# Questions at the interface of a deaminase minibinder

The target is diaminohydroxyphosphoribosylaminopyrimidine deaminase from Gammaproteobacteria, and the sequence shown may be one domain of it.

Target sequence: MSEKYMLRALEISKNALPRCIPNPPVGCVLVKNGEVVAEGFTQSIGGNHAEVQALESYSASKEGVTAYVTLEPCSFVGRTPACANTLVESGVRHVVVAMLDPDTRNSGKGIEILRQAGVSVQVGLCAEQVSAFLEPYLGQS

Starting design, a 63-residue minibinder: SLERAFMRLFDEALEAYEAEGGSEAAFARRMRELLRENPYVAGYELYDEYMRIFDGILRAAAQ

Structure prediction before any mutation:
């Protein structure tokens, strides 16, 4: 697993600010054959999550694609499908997550959805750098 | 709709953000002010959550 792709996702996530607030600024990159083929970041409230934006911008086969996402994909969403389910349905078979979502409604559940569907999931890549950036936006006083 | 009403407050806060050169603290302060004056657009449960998030942003900016 390459840290450079997760750090790219972290850098892209900064474009979500300030319009994503109160949702956390999340970034996602899709990598195939050592190249970033799609990027996404959290849109304004009511809009797409980072993963959905990245997936919608890449129309080719998901074979051999690894998704790097800075925060655990959501397991529930009010008006949009859960991002974990969207990743499963997309055909992506490899996901790398920097940090678990500390929100008790989601914590670990997004990872479980992915793994139960047979998706390969690594957690913890660049966790310190990502958590330092995200901490002010997560409402964990 | 409540979503549209929330987005109108959001647009006002973006003006404060831009007026202070891209200040997230200005955005968060303005959002807190607007939401306190218009609590119905967030609903009871989300109001407290949103206020905690804005407070966190202001706290980080003060560091």

The structures here, and every gain, loss or tie described, are computational estimates, not measurements.

## Helices 1 and 2 against the target's 17–22 loop

What happens with F to S at position 27, on the binder's helix 2?

Result: this variant ranks far lower than the starting design, which remains the working design. F27 sits against the target's P18 and I21, while S27 has no reliably placed contacts in the model. Serine is small and polar, so it probably cannot replace the nonpolar surface that phenylalanine offers these two residues.

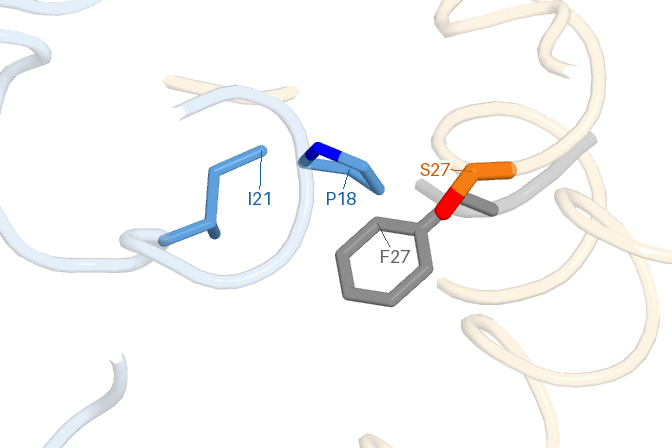
F to S at position 27, with the old side chain in gray, the new one in orange and the target's P18 and I21 in blue. In every panel, a dashed line is a polar contact in that particular model; a bond that most other predictions lack is treated as absent in the text.

How does the starting design respond to F to Q at position 6, on helix 1?

Result: it becomes a poorer predicted binder, and the mutation is dropped. F6 packs against the target's P22 and I45; Q6 holds no lasting contact with the target. Nearby, the binder's F10 trades the target's R19 for I45, and L14 picks up P18, but these shifts do not make up the difference. A polar side chain is likely a weak match for a proline and an isoleucine.

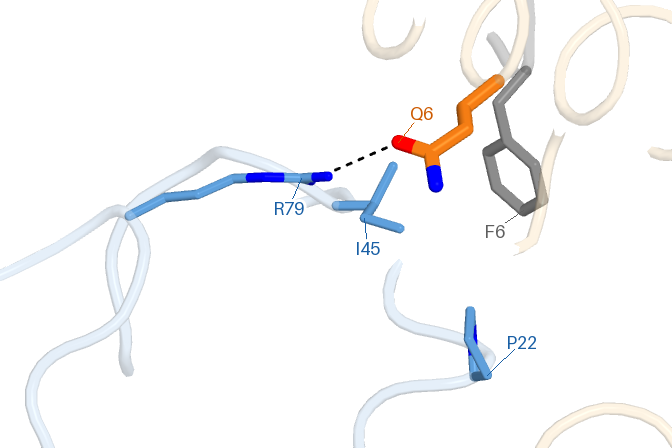
F to Q at position 6, shown with the target's P22, I45 and R79.

What does E to I at position 24, on helix 2, do?

Result: the variant is predicted to bind better, and it becomes the working design. E24 hydrogen-bonds to the target's Y137 and rests against it. I24 leaves Y137 and packs on L17 and P18 instead. The binder's Y17 also gains a hydrogen bond to the backbone of L17, while E49 gives up its salt bridge with the target's R105 and now touches P22. A plausible reason for the gain is that isoleucine, being nonpolar, suits L17 and P18.

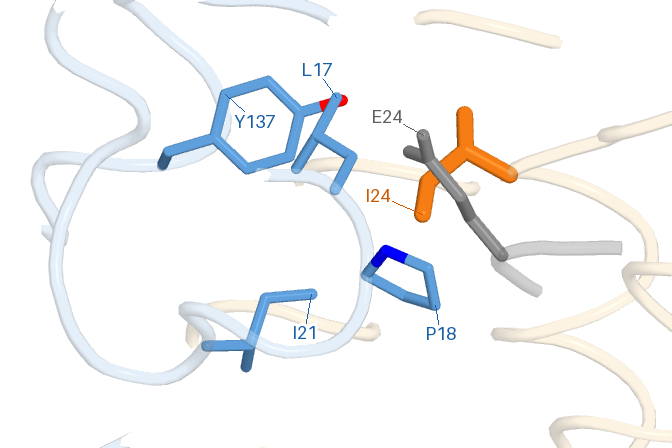
E to I at position 24, with the target's L17, P18, I21 and Y137.

## Helix 4 and its neighbors

What if two mutations arrive together, F to Y at position 27 on helix 2 and I to F at position 57 on helix 4?

Result: the pair is far inferior by the score, so the working design stays. Y27 contacts the target's I21 where F27 contacts P18. F57 keeps Y137 and adds P22 and G139. The whole binder shifts, however, and the contacts of Y17 with the backbone of L17 and of I24 with P18 disappear. The added bulk at position 57 may force that shift, but the pair cannot show which mutation is responsible.

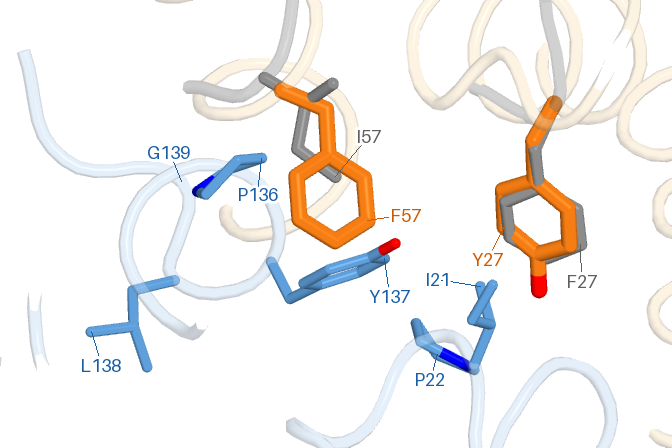
I to F at position 57 and F to Y at position 27, the old binder laid onto the new pose, with the target's I21, P22, P136, Y137, L138 and G139.

Does E to A at position 49, on helix 4, matter?

Result: hardly, since the variant ranks level with the working design, which is kept. E49 packs on the target's P22, and A49 has no lasting contact. Losing that contact costs nothing in the prediction, which suggests that glutamate gains little from lying against a proline.

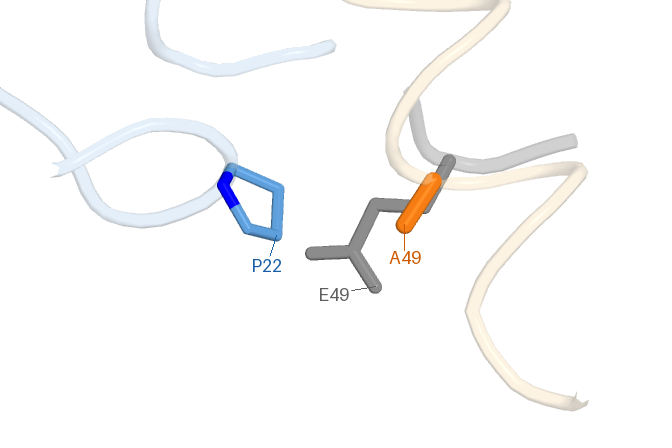
E to A at position 49, beside the target's P22.

And G to R at position 56, also on helix 4?

Result: the score is essentially unchanged, and the working design is retained. G56 only grazes the target's P136. R56 packs on it, forms a salt bridge with E135 and hydrogen-bonds to the backbone of E135 and P136. The charges are well matched, yet no predicted gain follows, and the contacts do not explain why.

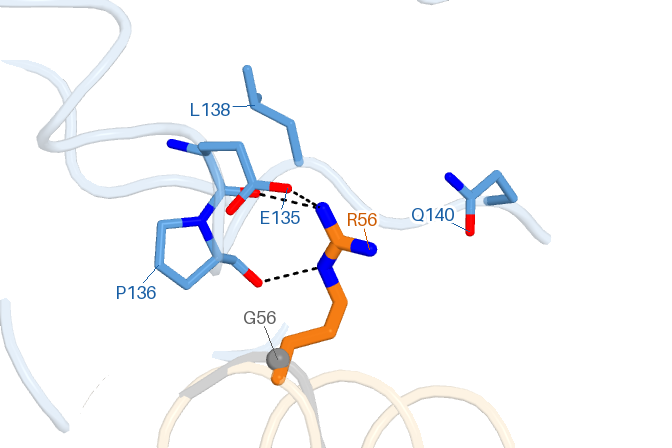
G to R at position 56, with the target's E135, P136, L138 and Q140.

## Helix 1 and position 50

How does the working design fare with F to N at position 10, on helix 1, together with F to Y at position 27, on helix 2?

Result: the double variant ranks lower and is not carried forward. F10 packs on the target's R19, whereas N10 makes only slight contact with R19 and I21. Y27 keeps P18 and adds I21. Elsewhere, the hydrogen bonds of the binder's Y17 and Y50 to the target's backbone are lost. Asparagine's smaller, polar side chain may cover the target less well, though the two mutations are not separated.

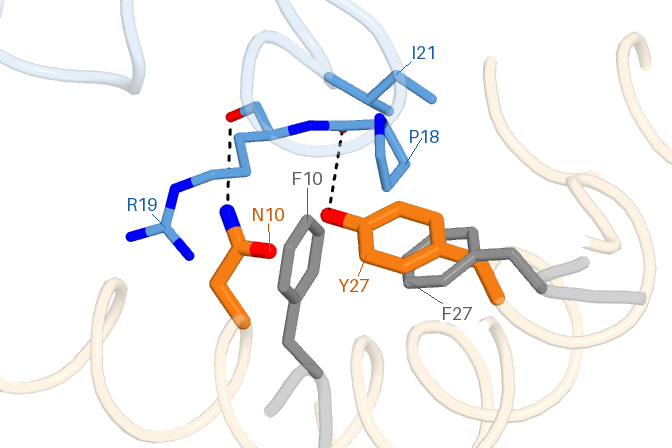
F to Y at position 27 and F to N at position 10, with the target's P18, R19 and I21.

What follows from Y to R at position 50, on helix 4?

Result: a poorer predicted binder, so the working design does not change. Y50 packs on the target's I21 and P22 and hydrogen-bonds to the backbone of I21. R50 keeps only P22. A charged side chain probably fits less comfortably than an aromatic one beside these nonpolar residues.

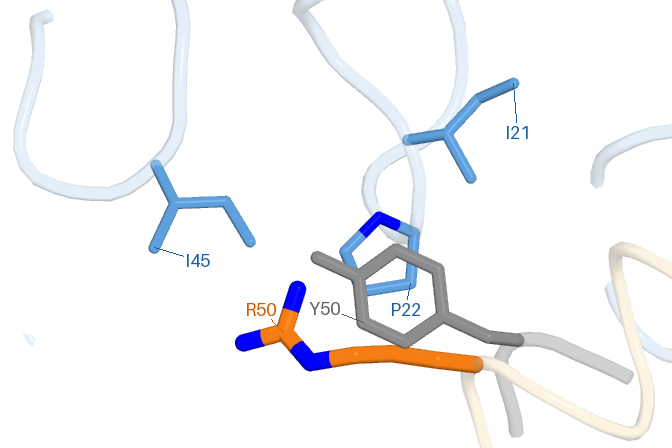
Y to R at position 50, with the target's I21, P22 and I45.

What about L to W at position 14, on helix 1, combined with E to N at position 49, on helix 4?

Result: this variant is predicted to bind far worse, and the working design stands. W14 keeps L14's contact with the target's P18 and adds R19, while N49 nearly loses E49's contact with P22. The contacts do not account for so large a drop. Alanine at position 49 gives up the same P22 contact at no cost, but tryptophan is never tried alone, so the blame stays open.

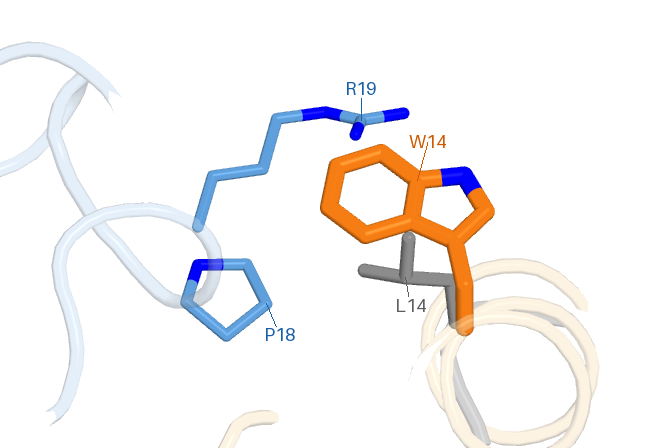
L to W at position 14, with the target's P18 and R19.

Position 50 again: what does Y to H do there?

Result: the variant ranks higher and becomes the working design. H50 still packs on the target's I21 and P22, as Y50 does, but without the hydrogen bond to the backbone of I21. Keeping an aromatic ring against both residues may be what separates histidine from arginine here. Why it should surpass tyrosine is not evident from the contacts.

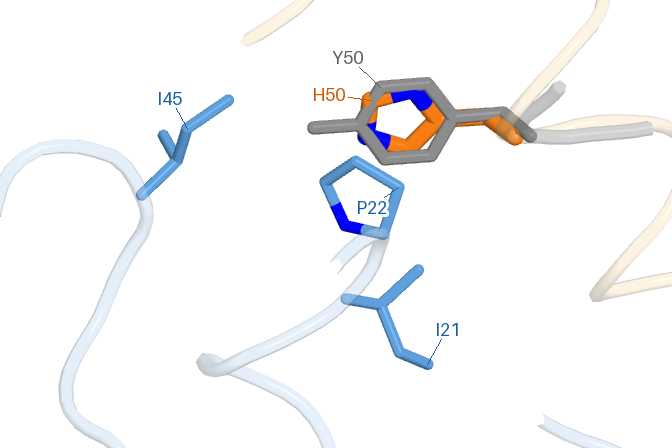
Y to H at position 50, with the target's I21, P22 and I45.

## The helix 4 edge and the helix 1 face

What does E to L at position 49 bring, next door on helix 4?

Result: a better predicted binder, which is now the working design. Both E49 and L49 pack on the target's P22, and the binder's R52 gains a hydrogen bond to the backbone of G139. Leucine is nonpolar and so probably the more natural partner for proline.

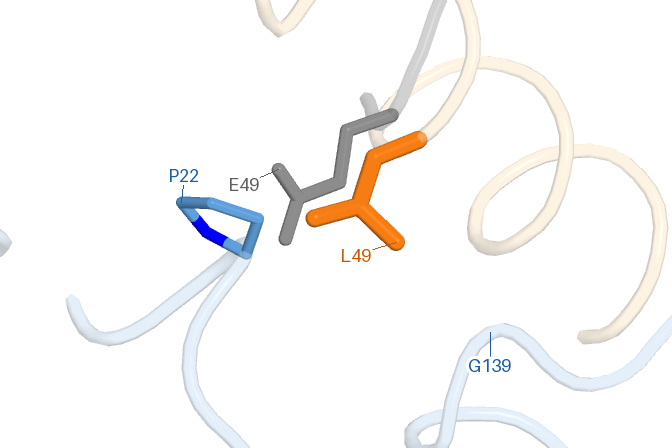
E to L at position 49, with the target's P22 and G139.

Can M to V at position 7, on helix 1, change much?

Result: yes, for the variant is far inferior by the score, and the working design is kept. M7 only brushes the target's I45, and V7 has no lasting contact. Other losses appear at a distance: F10 leaves I21, L14 leaves R19 and L49 leaves P22. Some contacts are gained too, so the tally does not fully explain the size of the fall.

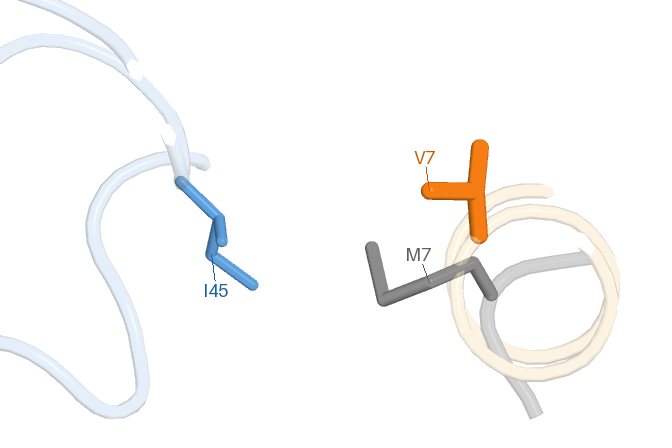
M to V at position 7, beside the target's I45.

What is the effect of Y to W at position 17, on helix 1?

Result: about none, and the working design remains in place. Y17 and W17 both pack on the target's P18. One large aromatic side chain seems able to stand in for the other.

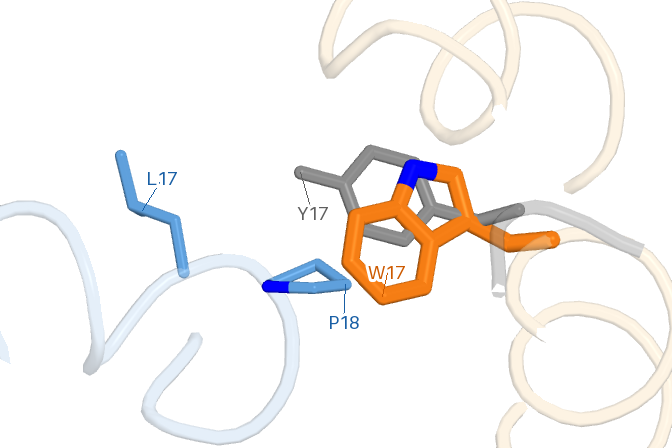
Y to W at position 17, with the target's L17 and P18.

## The end of helix 4, and a return to the center

What happens when Y to E at position 40, on helix 3, comes with A to R at position 60, on helix 4?

Result: the pair is superior by the score and becomes the working design. Neither Y40 nor E40 has a lasting contact with the target. A60 scarcely meets P136, whereas R60 packs on it, forms a salt bridge with E135 and hydrogen-bonds to the backbone of A132. Pairing opposite charges likely helps, although arginine at position 60 is not tested without the change at position 40.

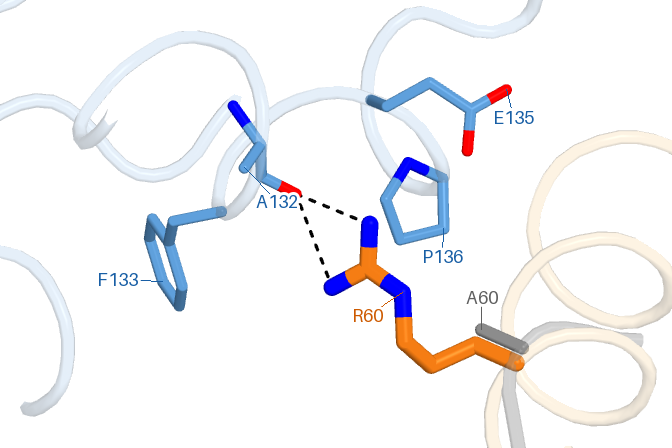
A to R at position 60, with the target's A132, F133, E135 and P136.

Does H to Y at position 50 now make a difference?

Result: no clear one; the variant ranks about equal, and the working design keeps H50. Y50 restores the hydrogen bond to the backbone of the target's I21 and packs on I21 and P22, while H50 packs on P22. Either aromatic side chain appears acceptable in this setting.

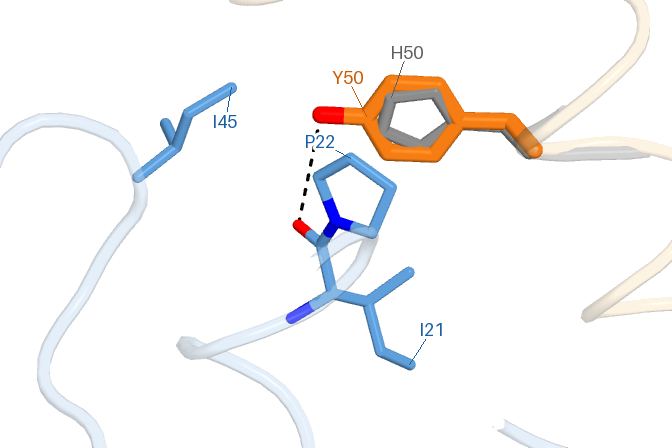
H to Y at position 50, with the target's I21, P22 and I45.

How does the design take I to W at position 24, on helix 2, with R to S at position 52, on helix 4?

Result: it is predicted to bind far worse, so neither mutation is kept. I24 packs on the target's L17 and P18; R52 packs on S141 and hydrogen-bonds to the backbone of G139. The model places neither W24 nor S52 reliably. Tryptophan may be too bulky and serine too short, but the pair leaves their shares unknown.

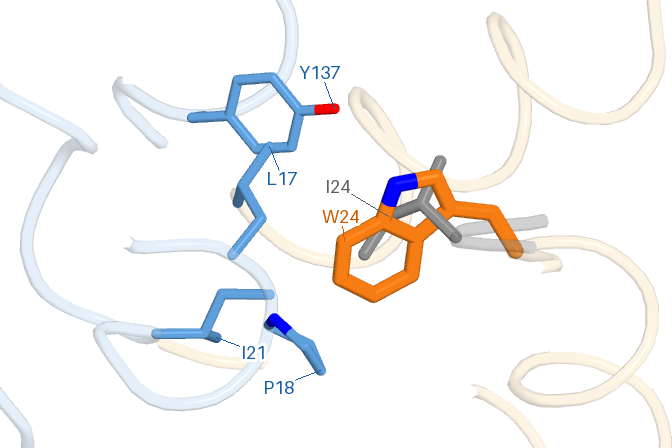
I to W at position 24, the variant laid onto the earlier design's pose, with the target's L17, P18, I21 and Y137.

Is there room for F to W at position 54, on helix 4?

Result: seemingly not, as the variant ranks far lower and the working design is unchanged. F54 packs on the target's I21, but the model gives no dependable position for W54. Both side chains are aromatic, so the larger size of tryptophan is a likely cause.

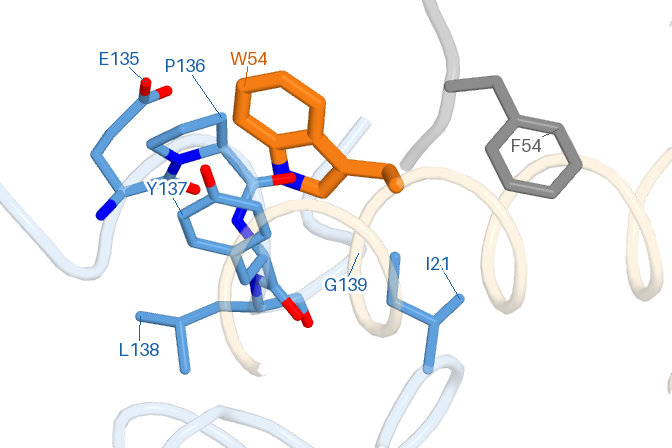
F to W at position 54, the variant laid onto the earlier design's pose, with the target's I21, E135, P136, Y137, L138 and G139.

What comes of E to D at position 3, on helix 1, alongside R to L at position 52, on helix 4?

Result: a far poorer predicted binder, and the working design stands. E3 has no lasting contact with the target, while R52 has its backbone hydrogen bond to G139 and its contact with S141. Neither replacement is placed reliably. Leucine cannot form R52's side-chain hydrogen bond, which may contribute, but the two mutations are not separated.

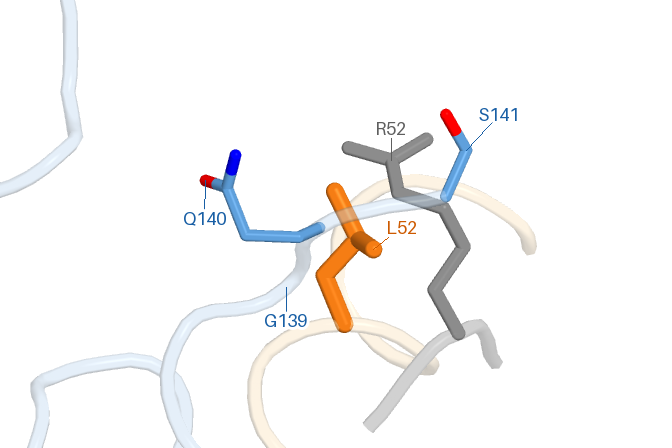
R to L at position 52, the variant laid onto the earlier design's pose, with the target's G139, Q140 and S141.

## What this target wants from a binder

The best design is the one carrying I24, E40, L49, H50 and R60, and it is predicted to bind far better than the starting design.

Final design: SLERAFMRLFDEALEAYEAEGGSIAAFARRMRELLRENPEVAGYELYDLHMRIFDGILRRAAQ

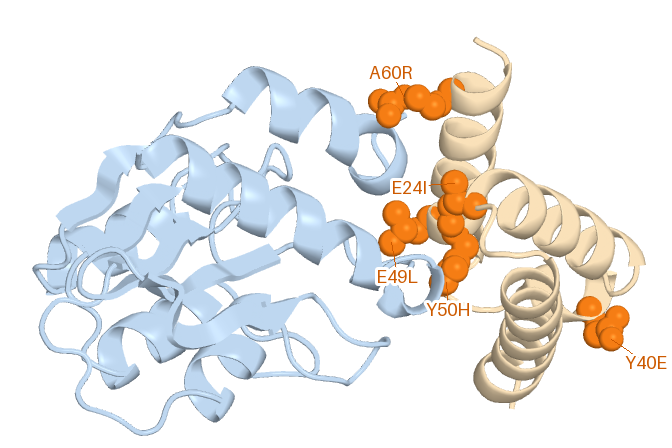
The whole final complex, with the target in pale blue, the binder in pale orange and the side chains that differ from the start as orange spheres.

The predictions favor a largely nonpolar surface against the target's L17, P18, I21 and P22. On the binder, F10, L14 and Y17 of helix 1, I24 and F27 of helix 2, and L49, H50, I53 and F54 of helix 4 supply it, with I57 against Y137. Position 27 wants a large nonpolar side chain: serine fares far worse, and tyrosine appears only in two losing pairs. Position 24 prefers isoleucine to glutamate, and position 49 prefers leucine, with glutamate and alanine about equal. Position 50 accepts histidine or tyrosine but not arginine, and position 17 accepts tyrosine or tryptophan.

Charge appears useful at the edge, where R60 meets the target's E135 and R52 reaches the backbone of G139. The evidence is partial, because both positions change only alongside others, and R56 meets E135 without any predicted gain.

What to avoid is glutamine at position 6, valine at position 7 and tryptophan at position 54. Tryptophan at positions 14 and 24 also deserves caution, though it is tested there only in pairs. More contacts do not guarantee a better prediction, so the fit of the whole binder matters as much as any single side chain.